# Shaping a minibinder against ORF41

The target, ORF41 (possibly one domain of it): MEFPGADKVIVLDTAVGGGKMKHLALRKPMPGDLRGLKLLDVIQMDAGAVANLVPRIALNGFTAQHFYQLEPADLLEVMTEVATFFTKEQLPTQ

The starting binder, 92 residues long: SDEEEELREVIFIMARNFRKYKDAFAAVPTSGDIESMIKRLREMAEEVKDDDPELARALRFLARFLSRNPGSKRSRRLARLLVRLNRVQQQL

Folding the sequences together gives this model.
Amino acid sequence: MEFPGADKVIVLDTAVGGGKMKHLALRKPMPGDLRGLKLLDVIQMDAGAVANLVPRIALNGFTAQHFYQLEPADLLEVMTEVATFFTKEQLPTQ
Amino acid sequence: SDEEEELREVIFIMARNFRKYKDAFAAVPTSGDIESMIKRLREMAEEVKDDDPELARALRFLARFLSRNPGSKRSRRLARLLVRLNRVQQQL
Repeated sequence: MEFPGADKVIVLDTAVGGGKMKHLALRKPMPGDLRGLKLLDVIQMDAGAVANLVPRIALNGFTAQHFYQLEPADLLEVMTEVATFFTKEQLPTQ
Repeated sequence: SDEEEELREVIFIMARNFRKYKDAFAAVPTSGDIESMIKRLREMAEEVKDDDPELARALRFLARFLSRNPGSKRSRRLARLLVRLNRVQQQL
């Protein structure tokens, strides 16, 4: 499935949202997306910080509720990929 | 399940402690060899048990989880993702 404008697309092993959410499509965060969040909390993968940031940069209606439904491996992948936006590895084709 | 809920908690416990224990996490193998990862997780749990018993318990839980079914798709994916997490966090 293609998501125009996405910088990262994560395919979930276990769909969330009652089986309807099978992907998370993310664009790069802009400075405004971090308003009210501490960057250190995001890069240290604080659950609340990531759960607040992800819906702001998701292109496909992914919510904090979906985030808290993630099975552990999907959760780990999502949190890690969010952190990669803040490293040199944020360059395309992850 | 109760196990999935515990794994989520383990991920959050590890994540909030990564910066404090960055050097210990850097010793986790990059090869993706799950047996080496299990060994390192147990070693790290011993290293931190007096300073952070919650983190020590989380590391032991993860090592136990991986050791029960190390050849499974789920365990191999978790090991690979832990390698990637470690790599990413070392660059931050």

The site is largely helical. It includes a hydrophobic stretch of the target (I43, M45, P72, L75, L76, M79) and an acidic cluster (D13, E71, D74, E77), and the binder meets it with helices 1 and 4. Every structure and every effect on binding here is a computer prediction, not a measurement.

Each round mutates the current lead, initially the starting binder, and is judged against it. Mutated residues are the binder's, and their partners are marked as the target's.

## 1. A15L and R77Y

A15 in helix 1 touches target M45, while R77 in helix 4 forms salt bridges with the whole acidic cluster. How do leucine and tyrosine fare?

Result: Predicted affinity is much lower, and no reliable complex emerges. Tyrosine cannot form those salt bridges, a likely cause, though A15L may contribute.

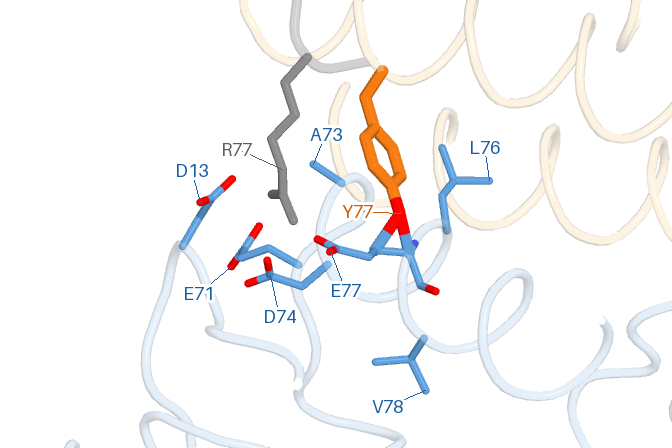
R77Y near target D13, E71, D74 and E77, with the old side chain gray, the new one orange and target residues blue. In every panel, a dashed line is a polar contact in that particular model; a bond that most other predictions lack is treated as absent in the text.

## 2. A15L, R16K and R77L

What if A15 and the salt-bridging R77 both become leucine, while R16, which grazes target Q44, becomes lysine?

Result: The variant scores far below the current lead, with no dependable placement. Leucine among acids probably leaves their charge uncompensated.

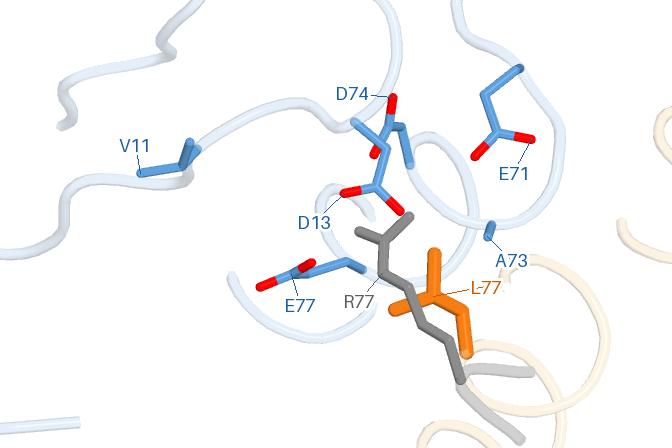
R77L, overlaid on the earlier pose, near target D13, D74 and E77.

## 3. R16L, L85E and R87H

L85 in helix 4 rests on target M45 and L76, R16 is peripheral, and R87 has no steady partner. What do these replacements do?

Result: The modelled interaction gets far weaker and its geometry uncertain. Burying glutamate against hydrophobic side chains is the likeliest cost.

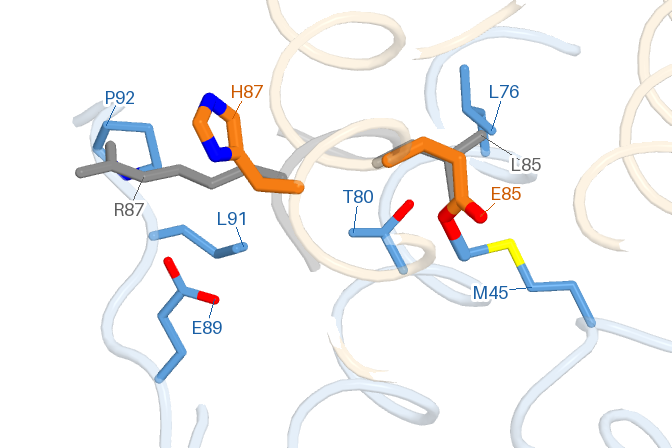
L85E and R87H with target M45, L76, T80 and E89.

## 4. R8K, A15L and R77K

R8 in helix 1 hydrogen-bonds to the backbone of target L70 and touches L75. Can lysine replace it and the salt-bridging R77, with leucine at 15?

Result: The combination is predicted to weaken binding. K8 adds a backbone bond to target Y68, L15 shifts from target M45 to M79, and K77 keeps every bridge except that to target E71. Binder F12 loses target M79, so leucine may be crowding it.

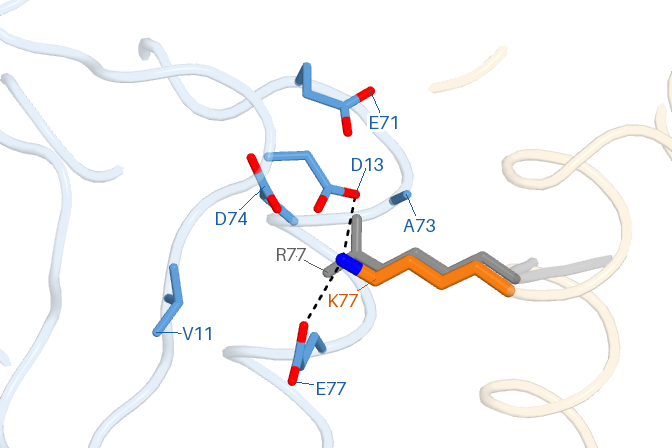
R77K near target D13, E71, D74 and E77.

## 5. R77Y and L85W

Do aromatic rings suit R77's acidic surroundings and L85's place on target M45 and L76?

Result: This pair is far inferior by the score, and the binder finds no convincing position. Lost charge, excess bulk or both could be responsible.

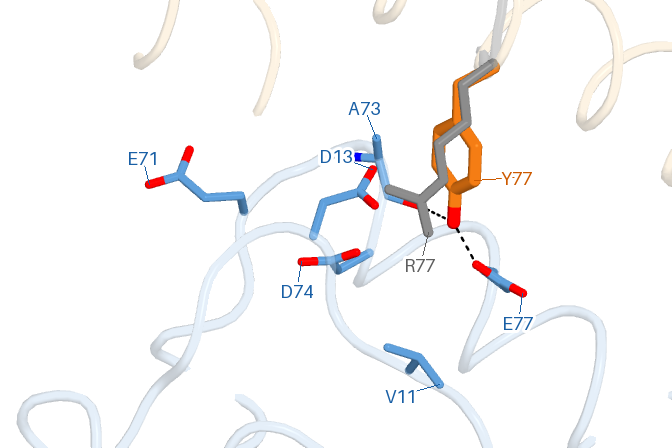
R77Y beside target D13, D74 and E77.

## 6. R8V, R19Y and V88L

R8 bonds to the target backbone, R19 lies against target L40 and Q44, and V88 against target T80, A83 and T84. What comes of more hydrophobic side chains?

Result: Predicted affinity falls sharply. L88 keeps its partners, but Y19 retains only target Q44 and V8 touches only target P72. Valine's side chain cannot hydrogen-bond, which plausibly matters.

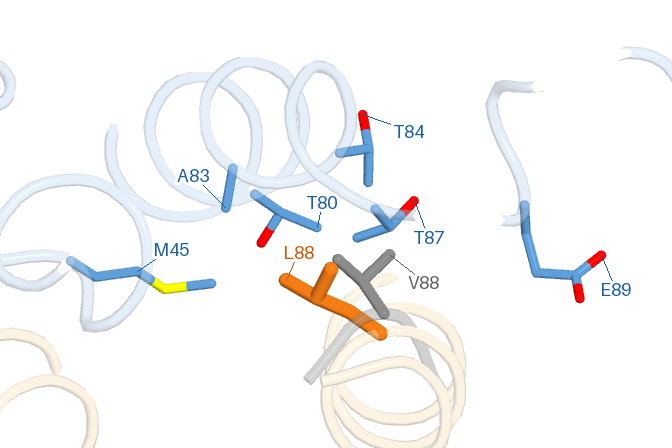
V88L with target T80, A83 and T84.

## 7. L7I, L81D and Q91H

L7 touches target P72, L81 covers target A73, L76 and E77, and Q91 meets target T87. How does this trio compare?

Result: It scores far below the current lead. I7 holds its contact, H91 moves to target E89 and L91, and D81 keeps only target L76. Aspartate is probably unwelcome so near target E77.

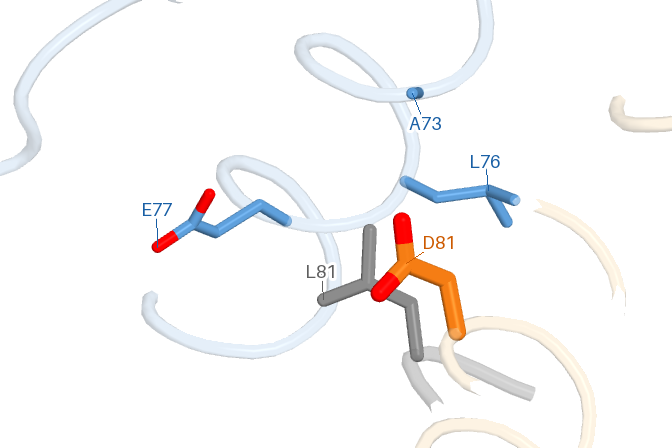
L81D with target A73, L76 and E77.

## 8. F12T and R77N

F12 in helix 1 nestles against target A47, L75 and M79. What happens when it and the salt-bridging R77 become small and polar?

Result: Binding is predicted to weaken greatly, with no trustworthy pose. A large hydrophobic surface and a positive charge vanish together, and either could explain it.

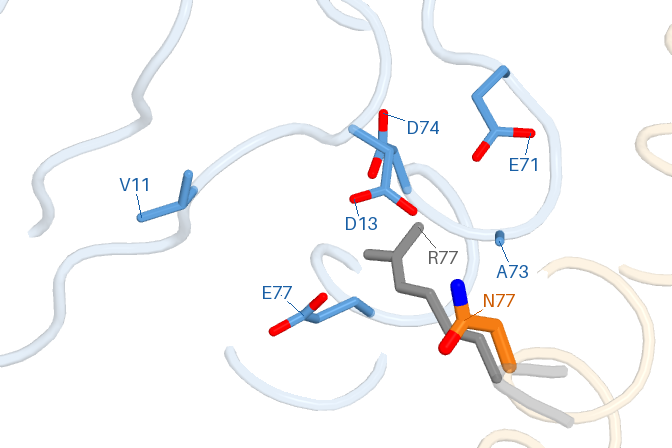
R77N, overlaid on the earlier pose, near target D13, D74 and E77.

## 9. R77K and L81T

R77 and L81 sit a helical turn apart, both touching target A73 and E77. How do lysine and threonine fare?

Result: The modelled interaction gets stronger, and this becomes the current lead. K77 bridges target D13, D74 and E77, T81 touches target L76 and E77, and binder K73 gains a bridge to target D13. Small, neutral threonine may let the helix settle, though neither mutation is tested alone.

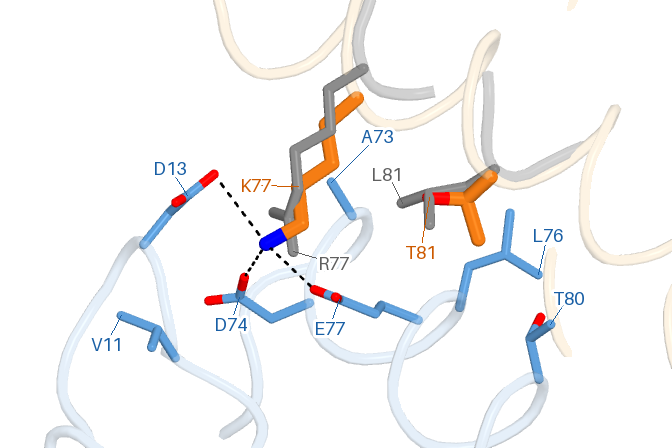
R77K and L81T with target D13, D74, L76 and E77.

## 10. L78F, V88I and Q89N

Along helix 4, L78 contacts target A73 and L76, V88 contacts target A83 and T84, and Q89 brushes target I43 and M45. What does resizing them do?

Result: Predicted affinity is much lower. F78 adds target P72, but I88 trades target A83 for E89, N89 has no steady partner, and binder L92 loses target F86. Added bulk may displace the helix end.

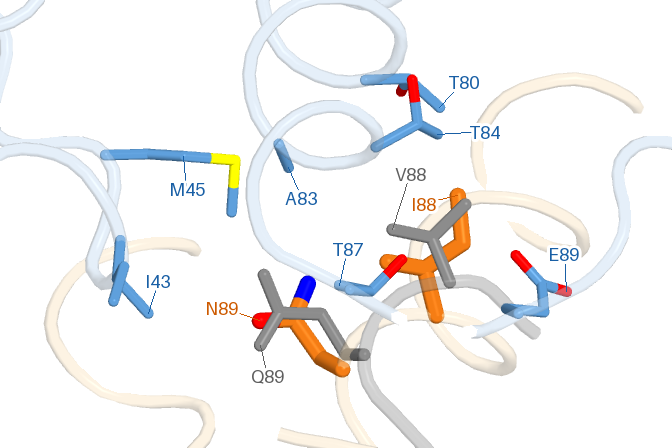
V88I and Q89N with target I43, A83, T84 and E89.

## 11. A15V and L92R

A15 touches target M45, and the terminal L92 lies on target I43, F86 and T87. What about valine and arginine?

Result: The score is essentially unchanged, and the current lead stays. V15 keeps target M45, while R92 only skims target K88. The contacts do not explain why losing the terminal packing costs so little.

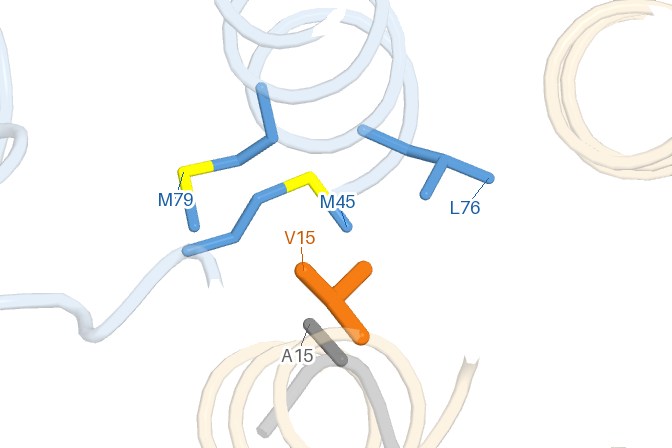
A15V with target M45, L76 and M79.

## 12. R19E, K73L and R84T

R19 grazes target I43 and Q44, K73 bridges target D13, and R84 bridges target E81 while sitting near target K8. What follows from replacing these positive residues?

Result: The variant is far inferior by the score and has no reliable placement. Losing salt bridges to an acidic surface is a plausible cause.

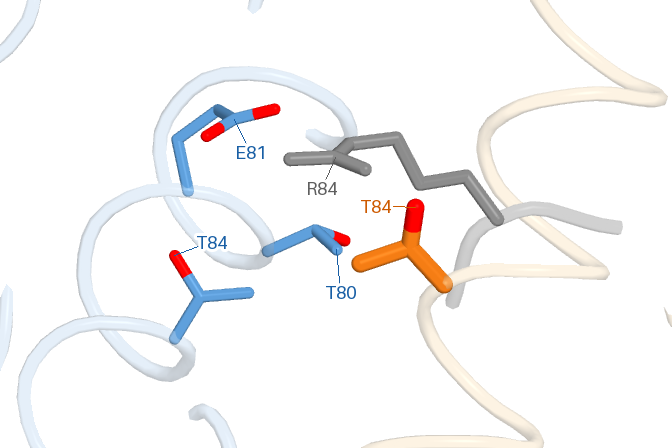
R84T with target T80, E81 and T84.

## 13. R8N, K77H and T81Y

R8 bonds to the backbone of target L70, K77 pairs with the acids, and T81 touches target L76 and E77. How do these substitutions compare?

Result: The modelled interaction gets much weaker, and the binder docks differently. N8 bonds to the backbone of target L37 and L39, H77 meets target L40 and Q44, and Y81 reaches target I43, F86 and T87. Mostly neutral histidine probably cannot hold the acidic cluster.

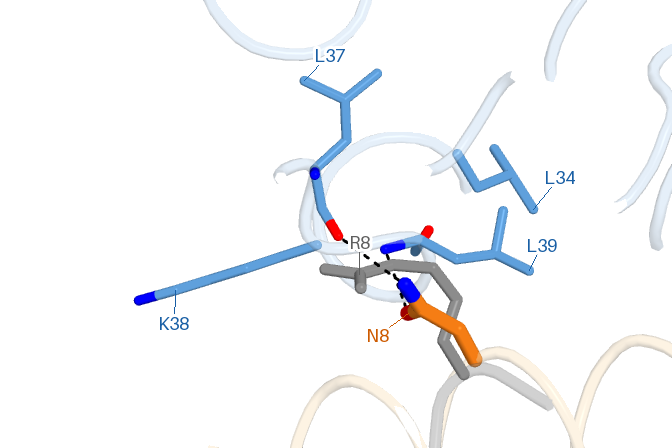
R8N, with the old binder overlaid on the new pose, near target L37 and L39.

## 14. K77R, L82W and L92F

K77 faces the acids, L82 touches target L76, and L92 covers target I43, F86 and T87. What do larger side chains bring?

Result: They score below the current lead. R77 regains target E71, W82 keeps target L76 and F92 adds target A83, but binder K73 loses its bridge to target D13. The bulk may disturb neighboring contacts.

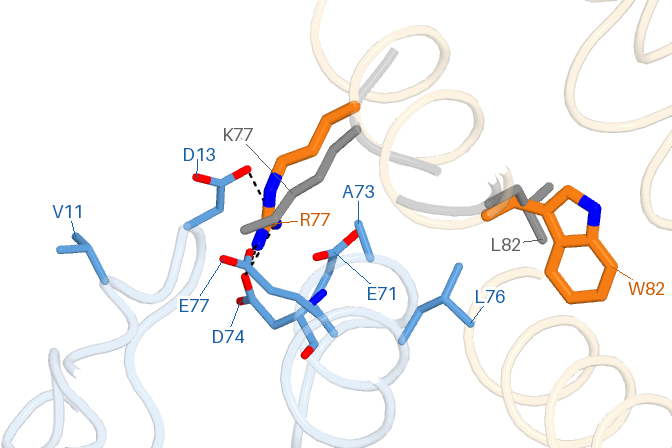
K77R and L82W with target D13, E71, L76 and E77.

## 15. R8A and Q91K

R8 bonds to the target backbone, and Q91 touches target T87 and E89. What happens with alanine and lysine?

Result: Predicted affinity drops steeply. K91 gains a salt bridge to target E89, but A8 hardly reaches target P72 and L75. The missing backbone bond likely outweighs the new bridge.

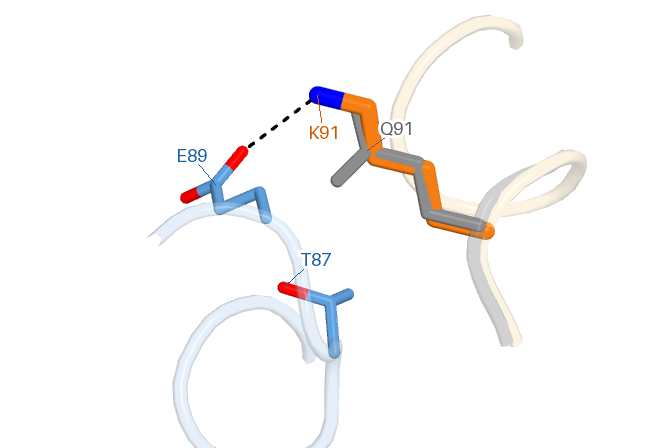
Q91K with target T87 and E89.

## 16. R8K, R84E and L92W

R8 bonds to target L70, R84 pairs with target E81, and L92 rests on target I43, F86 and T87. How does this set fare?

Result: It is predicted to weaken binding greatly. K8 bonds to the backbone of target Y68 and L70, W92 loses target T87, and E84 touches only target T80. Reversing the charge near target E81 is a likely contributor.

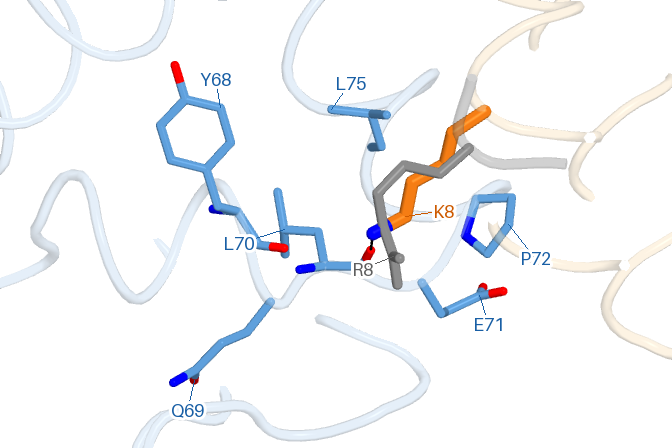
R8K with target Y68, L70, P72 and L75.

## 17. R8M, R74Y and K77E

R8 supplies a backbone bond, R74 bridges target E71, and K77 bridges target D13, D74 and E77. What do these replacements do?

Result: The variant scores far below the current lead, without a credible pose. Glutamate should repel the acids, and the other mutations also remove polar links.

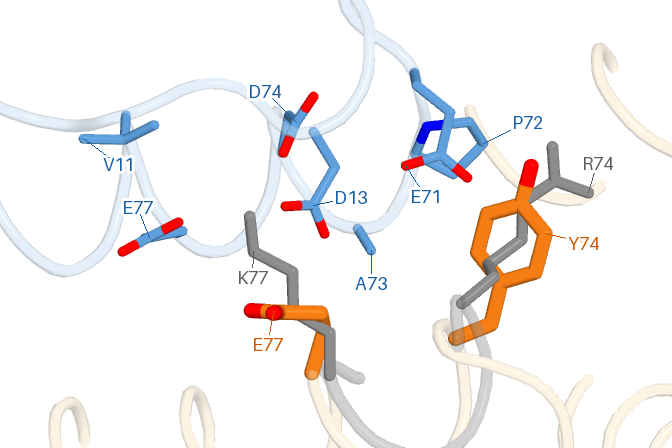
K77E and R74Y, overlaid on the earlier pose, near target D13, E71, D74 and E77.

## 18. E4L, I11V and L92I

E4 touches target P72 near the like-charged E71, I11 contacts target P72, L75 and L76, and L92 meets target I43, F86 and T87. How do these aliphatic replacements compare?

Result: Predicted affinity is higher, and all three mutations join the current lead. V11 and I92 keep their partners, L4 only brushes target P72, and binder R8 gains a backbone bond to target Y68. Relieved repulsion may help, though no mutation is isolated.

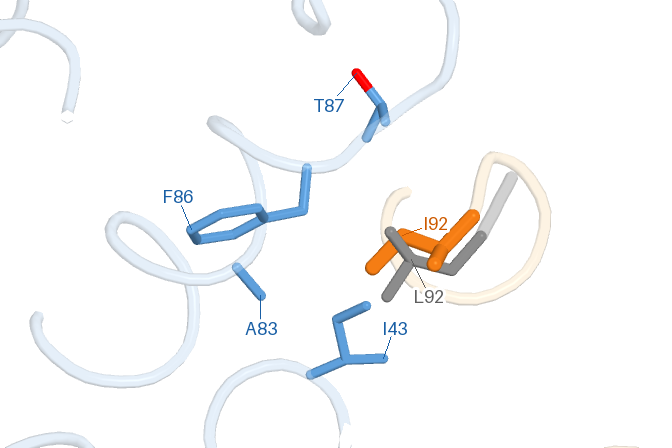
L92I with target I43, A83, F86 and T87.

## 19. R16Y, K77Y and L78K

R16 grazes target Q44 and M45, K77 pairs with the acids, and L78 lies on target A73 and L76. What if helix 4's lysine moves one place along, with tyrosines at 16 and 77?

Result: The modelled interaction gets far weaker, with no dependable pose. The charge probably now faces hydrophobic surface instead of the acids.

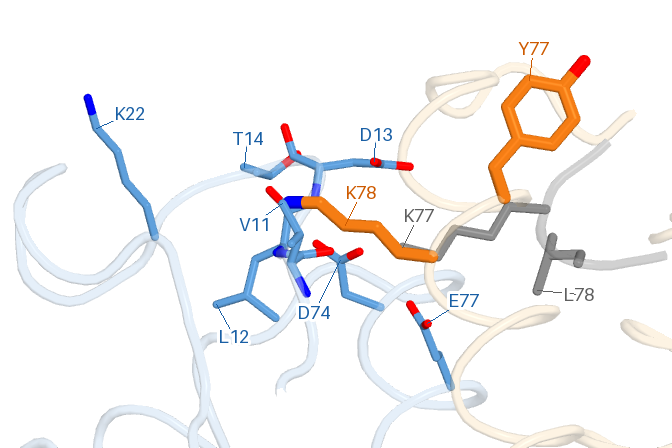
K77Y and L78K, overlaid on the earlier pose, near target D13, D74 and E77.

## What the target wants

The best design comes from round 18. It carries E4L, I11V, R77K, L81T and L92I, and is far superior to the start by the score, with a confidently modelled interface.

Its sequence: SDELEELREVVFIMARNFRKYKDAFAAVPTSGDIESMIKRLREMAEEVKDDDPELARALRFLARFLSRNPGSKRSRKLARTLVRLNRVQQQI

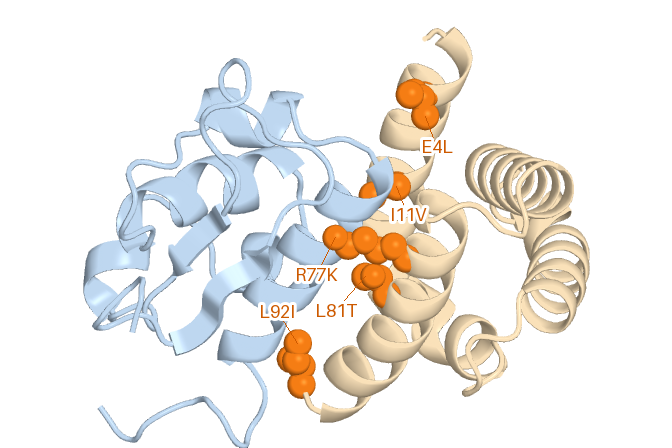
The final complex, target pale blue and binder pale orange, with side chains that differ from the start as orange spheres.

Because mutations always come in groups, single-position lessons are inferences. The predictions favor positive side chains at binder 73, 74, 77 and 84, facing the target's acids. Position 77 is the clearest case: every variant without lysine or arginine there scores far lower. They also favor arginine at 8, bonding to the backbone of target Y68 and L70.

For the hydrophobic stretch, the predictions favor V11, F12, L78 and L85, with a small side chain at 15 and threonine at 81. V88 and I92 extend the packing, although position 92 appears tolerant of arginine. They disfavor acids at 77, 81, 84 and 85, charge at 78, leucine at 15, and large aromatic rings along helix 4.